User: How does this minibinder sit on its target, an acyl carrier protein from Nitrospirota?

Target: MTDRAITSKIIHALADYLKLDAASITESHHLRDDLGLDSVAVIELLFEIEERFKIQIPDQDLPGLSTVGSVAAYVQQRLAPTKPAPSHKPKKSAPTSKKKKKR

Starting binder: SGEEEAKAEAEEVAEEVIEELAENNGEEAANSARRLVRRTKRRIRRLRSRRAREYLWRQLRRLLRLVLRVFRRFWPPNQ

Modelled complex:
């Protein structure tokens, strides 16, 4: 579920940045096709998002950030507390397979 | 001063980025970067704190480098 406070902050930041009315921006809007941003403007927006929310967006994640909603979801994911389950990940606890040459 | 050094560095990067975009990615991209620089300079002129101005010069340089890096990765020059 989307955190409405984060989404609202992103919409208001967009509105201020683009000099648009915040009421005219919705999550389904495409940054380029609906809001008219060119590539430099999109990069500038994402840089501002990094600063406001104190996150870093790796280059590999940039292509998926094409709509207001995808940016909001990304920020929510990066600010969410980690799940308690130990396996959030990374360590890859086990390279799944134990099949390494075992038998 | 720190502001003067930060300004010189940002202006040098801006010139580099704008020139490379104009050569490799078209005048529209270069004009967009020029507008970005002009907007940032207007914001800096309204700041009364030297530290705040220095910070924005440094952020402009970082942003311009990000712009160049993203364009090089996703729209490299003709090879």
């Amino acid at each position: 579920m989307t955190d409405r406070a984060i989404t609202s902050k992103i919409i208001h930041a967009l509105a201020d940045y683009l000099k648009l009315d915040a009421a005219s921006i919705t999550e389904s809007h495409h940054l380029r096709d609906d809001l008219g941003l060119d590539s430099v403007a999109v990069i500038e927006l994402l840089f501002e998002i990094e600063e406001r929310f104190k996150i870093q967006i790796p280059d590999q994640d940039l292509p998926g950030l094409s709509t207001v909603g995808s940016v909001a979801a990304y920020v929510q994911q990066r600010l969410a507390p980690t799940k308690p389950a130990p396996s959030h990940k990374p360590k890859k606890s086990a390279p799944t397979s134990k099949k390494k040459k075992k038998r | 001063s720190g502001e003067e050094e930060a300004k010189a560095e940002a202006e040098e990067v801006a010139e580099e980025v704008i020139e490379e975009l104009a050569e490799n990615n078209g005048e529209e991209a270069a004009n967009s970067a020029r507008r970005l620089v002009r907007r940032t300079k207007r914001r800096i002129r309204r700041l009364r704190s030297r530290r705040a101005r220095e910070y924005l010069w440094r952020q402009l340089r970082r942003l311009l480098r990000l712009v160049l890096r993203v364009f090089r990765r996703f729209w490299p020059p003709n090879q």

Model: The binder's third helix lays Leu63, Leu66, Val67, Val70 and Phe71 across a hydrophobic patch formed by target Val40, Ile43 and Phe47. Arginines on its second and third helices pair with the target's acidic Asp38, Glu44 and Asp59. All structures and mutation effects here are computed predictions, not measurements.

User: In the first round, how does a binder with phenylalanine in place of Val70 compare in affinity with this starting baseline?

Model: It is predicted to fall far short. Val70 rests against target Ile43, and with phenylalanine the binder cannot be placed reliably. The ring may be too bulky here.

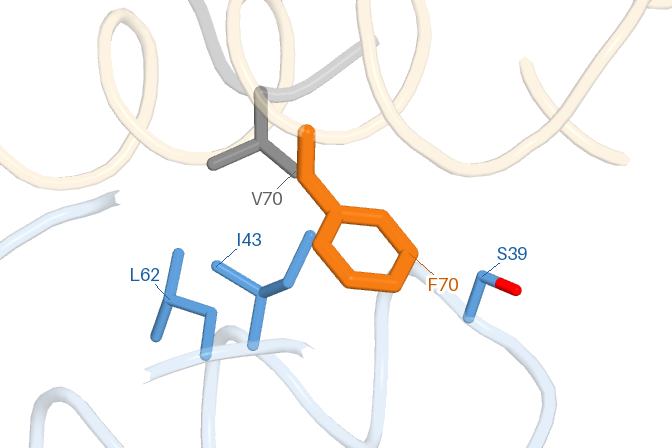
Phenylalanine (orange) in place of Val70 (gray), with target Ser39, Ile43 and Leu62 (blue). Here and below, any dashes link polar atoms that lie close in one sampled model; the description keeps to bonds found in a majority of the models.

User: Assume arginine in place of Gln59. Is binding predicted to drop?

Model: No, it's predicted to rise, and this becomes the baseline. This third-helix position keeps touching target Phe47 and trades a hydrogen bond to target Glu51 for packing and a salt bridge. Binder Arg62 also pairs with that glutamate, so charge pairing may help in this setting.

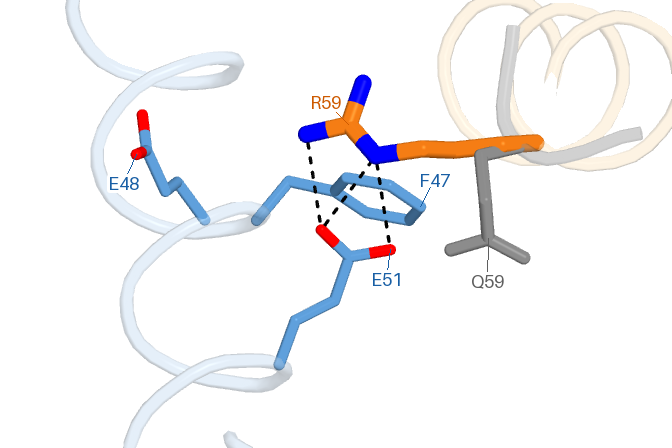
Arginine in place of Gln59, with target Phe47, Glu48 and Glu51.

User: Is asparagine in place of Leu36, with tryptophan in place of Leu63, an upgrade or a downgrade?

Model: A large predicted downgrade. Position 36, on the second helix, nearly loses target Glu44, while position 63 exchanges target Ile43 for Val40. Binder Ser32 and Arg35 both release target Asp38. The large ring may disturb the fit, though either mutation could be responsible.

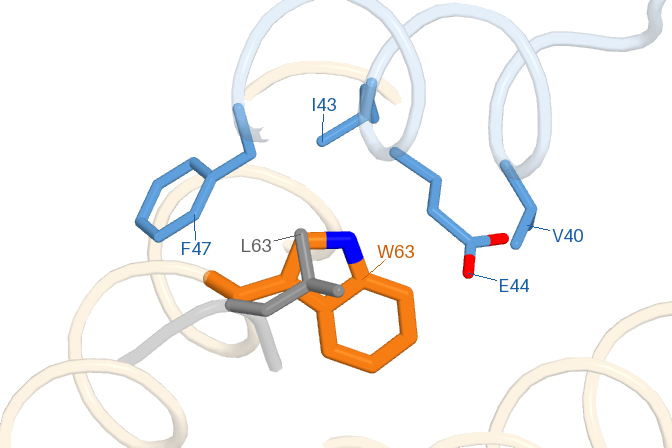
Tryptophan in place of Leu63, with target Val40, Ile43, Glu44 and Phe47.

User: How does valine in place of Ala33, with tryptophan in place of Thr40, compare with the baseline?

Model: It is predicted to outperform it, and both second-helix mutations carry forward. Valine settles against target Val40, which alanine only grazes. Where threonine has no lasting contact, tryptophan hydrogen-bonds to target Glu44 and leans on Glu48. Binder Arg43 gains a salt bridge to target Glu48, while binder Arg62 loses its own. The pair probably fills unused space, but their shares are unknown.

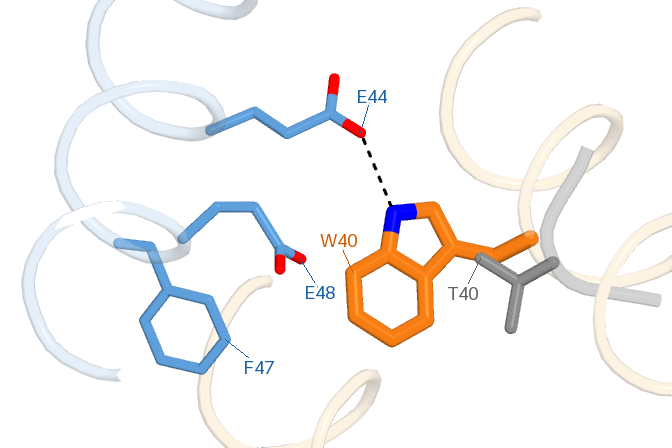
Tryptophan in place of Thr40, with target Glu44, Phe47 and Glu48.

User: Suppose aspartate in place of Leu63. Is binding expected to drop?

Model: Yes, it's predicted to drop sharply. Leucine touches target Ile43, Glu44 and Phe47. Aspartate packs only against the last and puts a negative charge beside the glutamate, likely adding repulsion to the loss of hydrophobic contact.

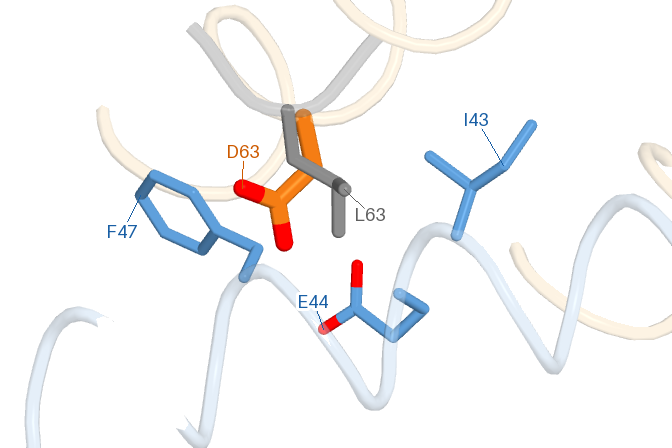
Aspartate in place of Leu63, with target Ile43, Glu44 and Phe47.

User: Is tryptophan in place of Val33, with leucine in place of Arg62, an upgrade or a downgrade?

Model: A steep downgrade, as modelled. The original residues touch target Val40 and Phe47 respectively, but the variant has no dependable bound arrangement. Crowding by tryptophan is plausible, though no contacts are available to show it.

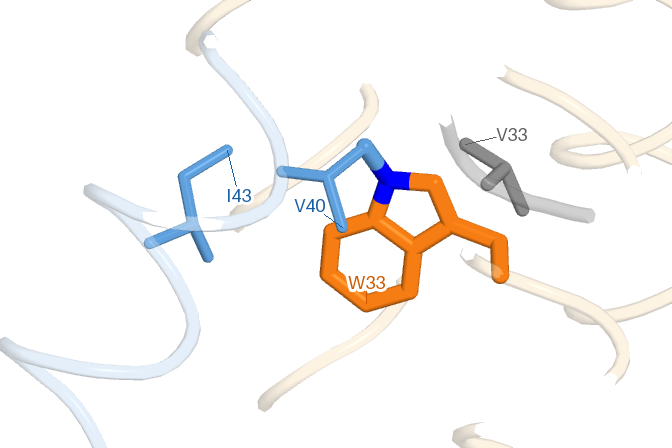
Tryptophan in place of Val33, with target Val40 and Ile43.

User: How does glycine in place of Leu63, with tyrosine in place of Phe74, measure up?

Model: Its predicted affinity falls far short of the baseline. Glycine merely brushes target Phe47, which binder Leu66 also loses. Tyrosine, late in the third helix, keeps target Pro63 but loses Asp59. Removing leucine probably leaves a cavity and loosens the helix, although this round doesn't separate the mutations.

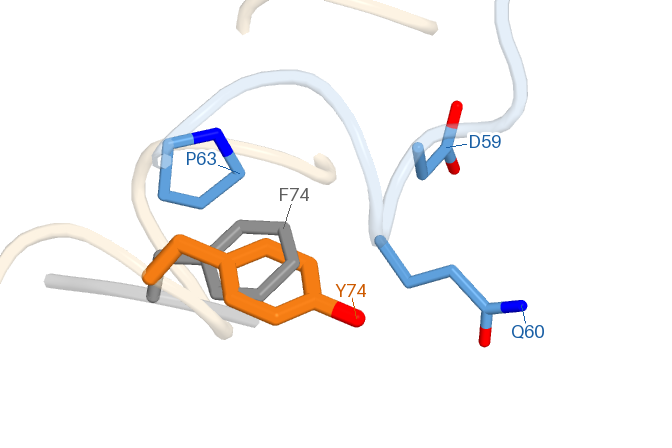
Tyrosine in place of Phe74, with target Asp59, Gln60 and Pro63.

User: Assume methionine in place of Arg62 and proline in place of Arg73. Does predicted binding drop?

Model: No, it's predicted to stay level, so the baseline stands. Methionine preserves the packing against target Phe47. Arg73, on the third helix, only skims target Asp59 and Gln60, so proline's lack of contact may cost little.

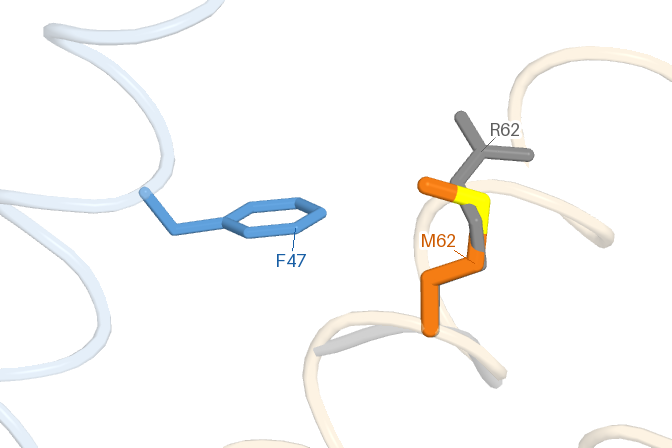
Methionine in place of Arg62, with target Phe47.

User: Is glutamate in place of Leu56 an upgrade or a downgrade?

Model: Neither; a predicted sideways move that isn't kept. Neither side chain at this third-helix position steadily touches the target. Binder Arg39 loses target Tyr17 and binder Arg43 loses its salt bridge, apparently at little cost.

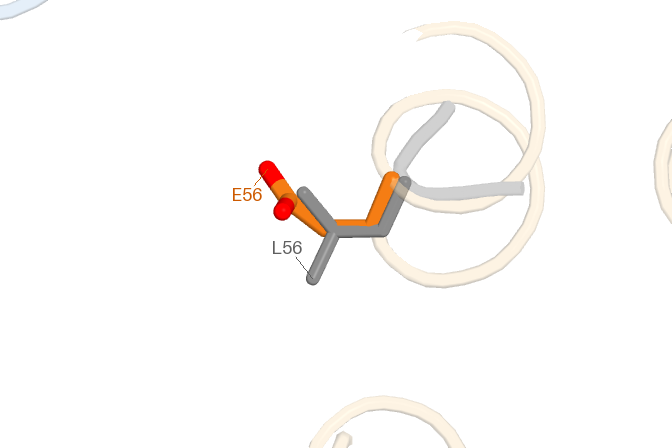
Glutamate in place of Leu56, with no target residue near enough to draw.

User: How does isoleucine in place of Val70 compare with the baseline?

Model: It matches it closely in predicted affinity, so valine stays. Isoleucine keeps target Ile43 and also reaches Asp59 and Leu62, while binder Trp75 loses target Arg32. The site seems to have room for one more carbon, but not for phenylalanine's ring.

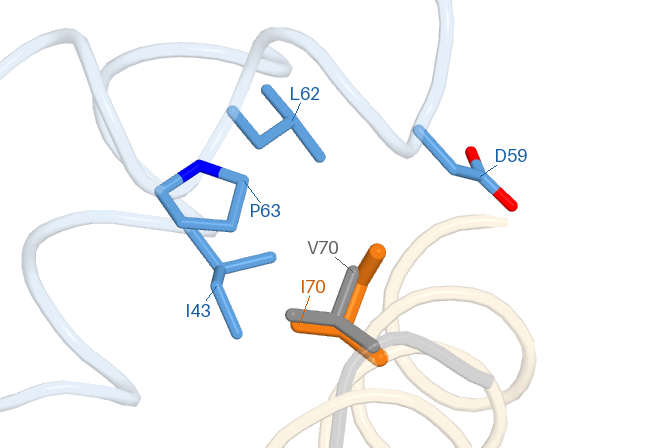
Isoleucine in place of Val70, with target Ile43, Asp59, Leu62 and Pro63.

User: With tryptophan in place of Val33 and lysine in place of Tyr55, is binding predicted to drop?

Model: Yes, it's predicted to drop greatly. Tryptophan reaches target Ile43 as well as Val40, but binder Ser32 and Arg35 lose target Asp38. Lysine, on the third helix, forfeits tyrosine's hydrogen bond to target Glu51. Both variants with tryptophan at 33 fare badly, which suggests crowding, though neither isolates it.

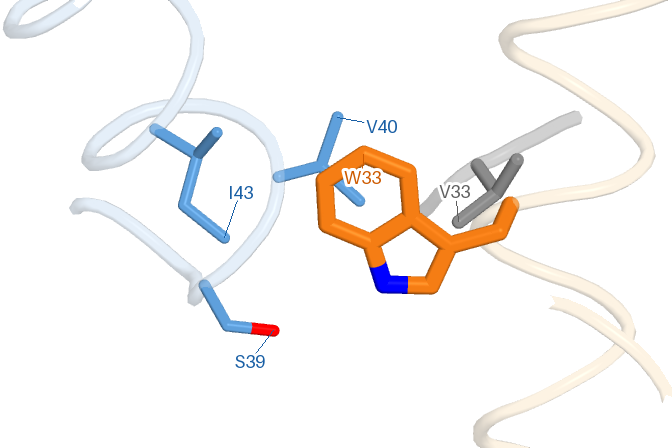
Tryptophan in place of Val33, with target Ser39, Val40 and Ile43.

User: Is methionine in place of Arg62, with isoleucine in place of Trp75, an upgrade or a downgrade?

Model: A predicted upgrade, and both join the baseline. Methionine retains target Phe47, whose backbone gains a hydrogen bond from binder Arg59. In the binder's closing loop, tryptophan lies against target Arg32 and Ser39, whereas isoleucine scarcely reaches the serine. Methionine's earlier level round hints that isoleucine matters, but that round also included a proline, and the contacts don't clearly explain the gain.

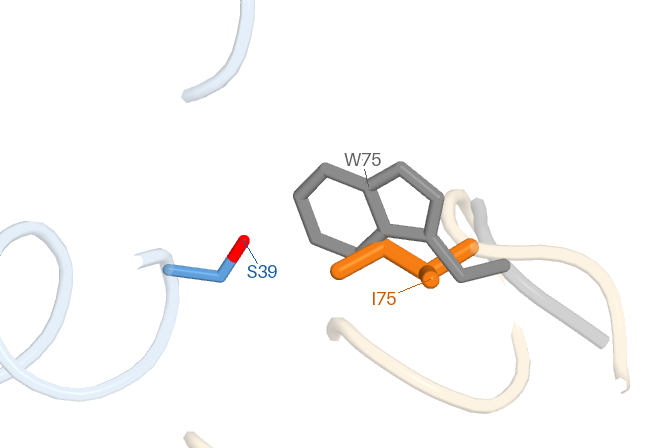
Isoleucine in place of Trp75, with target Ser39 and the old binder laid onto the new pose.

User: How does glycine in place of Arg65 compare?

Model: It is predicted to match the baseline closely and isn't kept. Neither residue at this third-helix position holds a target contact, which probably explains the tolerance.

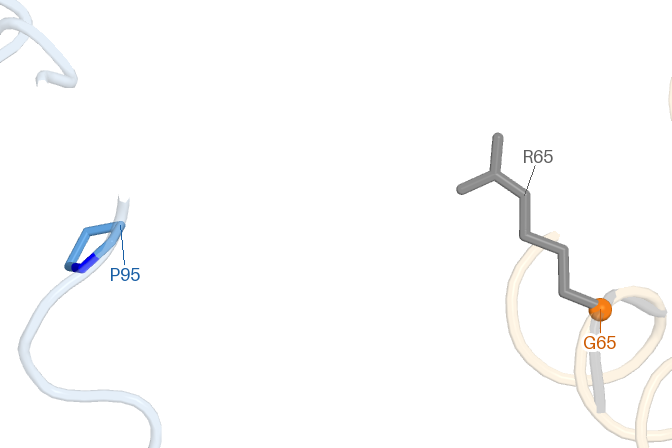
Glycine in place of Arg65, with target Pro95.

User: Assume alanine in place of Glu15 and phenylalanine in place of Leu66. Is binding expected to drop?

Model: No, it's expected to stay level, and neither carries forward. Position 15, on the first helix, stays off the interface. Phenylalanine keeps target Ile43 and Phe47 and adds Leu62, but binder Leu63 loses target Ile43, so the changes may cancel.

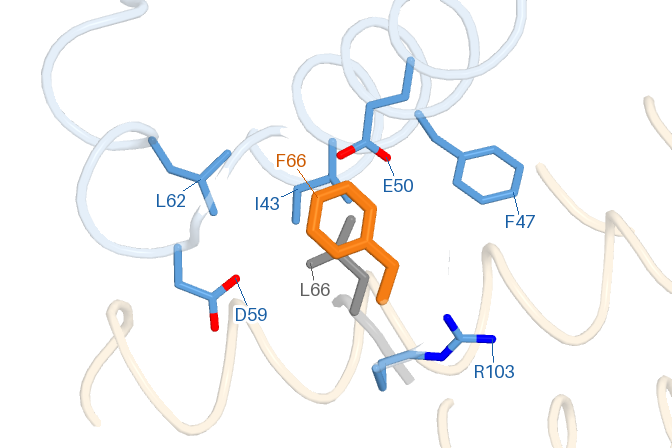
Phenylalanine in place of Leu66, with target residues including Ile43, Phe47 and Leu62.

User: Is tyrosine in place of Arg59, with asparagine in place of Leu63, an upgrade or a downgrade?

Model: A large computed downgrade. Tyrosine still touches target Phe47 and Glu51, but without the backbone hydrogen bond or salt bridge. Asparagine keeps target Phe47 and loses Ile43 and Glu44. Earlier rounds make the missing leucine the likelier cause.

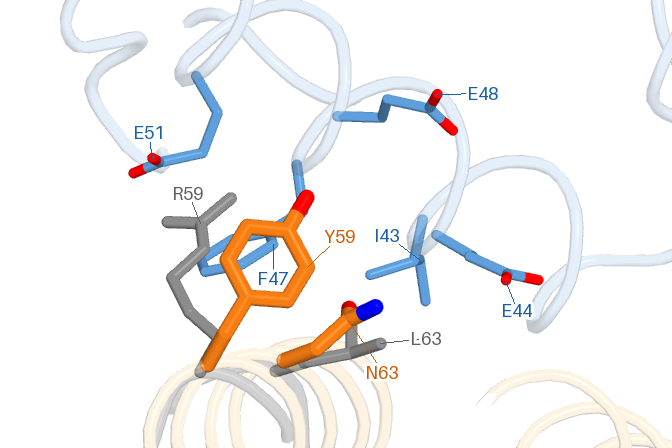
Tyrosine in place of Arg59 and asparagine in place of Leu63, with target Ile43, Glu44, Phe47, Glu48 and Glu51.

User: How does asparagine in place of Arg59 compare with the baseline?

Model: Predicted affinity is about the same, so arginine stays. Asparagine touches only target Phe47, losing the salt bridge and backbone hydrogen bond, and binder Trp40 loses target Glu48. Despite arginine's earlier gain, its charge seems dispensable here, and the contacts don't say why.

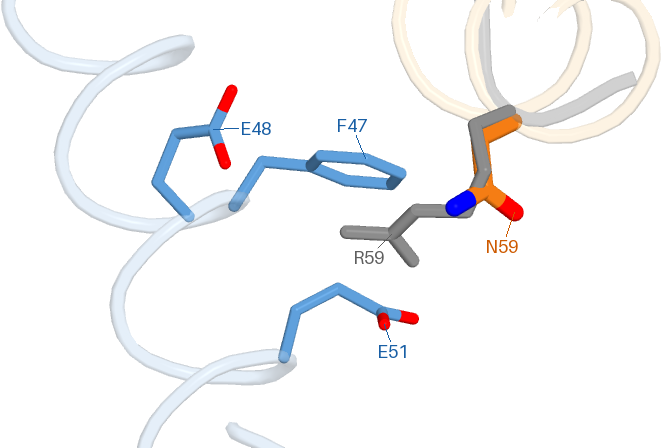
Asparagine in place of Arg59, with target Phe47, Glu48 and Glu51.

User: Which design ranks best overall, and what does this target want?

Model: The binder carrying Val33, Trp40, Arg59, Met62 and Ile75 is predicted to bind far better than the start, with a confidently modelled interface.

Final binder: SGEEEAKAEAEEVAEEVIEELAENNGEEAANSVRRLVRRWKRRIRRLRSRRAREYLWRRLRMLLRLVLRVFRRFIPPNQ

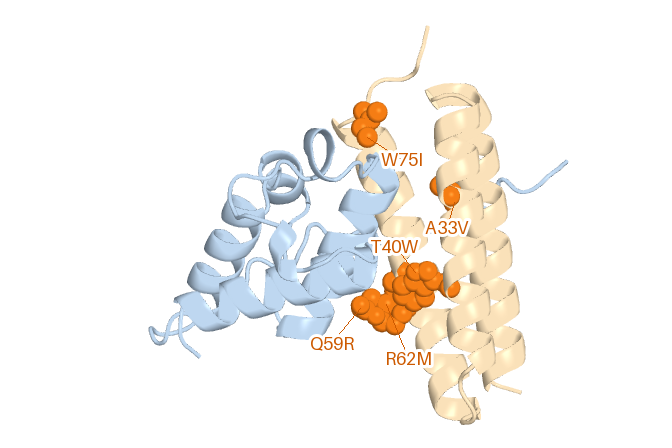
The final complex, with the target pale blue, the binder pale orange and side chains that differ from the start as orange spheres.

The predictions favor a hydrophobic third-helix face over target Val40, Ile43 and Phe47. Binder Leu63 appears central, since every variant replacing it fares far worse. Around it, position 70 suits valine or isoleucine, 66 accepts leucine or phenylalanine, and 62 accepts methionine or arginine. Binder Val67, Phe71 and Phe74 complete the face. On the second helix, valine at 33 and tryptophan at 40 are favored as a pair.

At the acidic rim, the best model pairs binder Arg35, Arg39, Arg43, Arg59 and Arg69 with target Asp38, Glu44, Glu48, Glu51 and Asp59 respectively, though the bridges from 43 and 59 appear optional. The predictions disfavor aspartate at 63 and phenylalanine at 70. Less directly, paired mutations argue against tryptophan at 33 and against tiny, polar or very bulky residues at 63.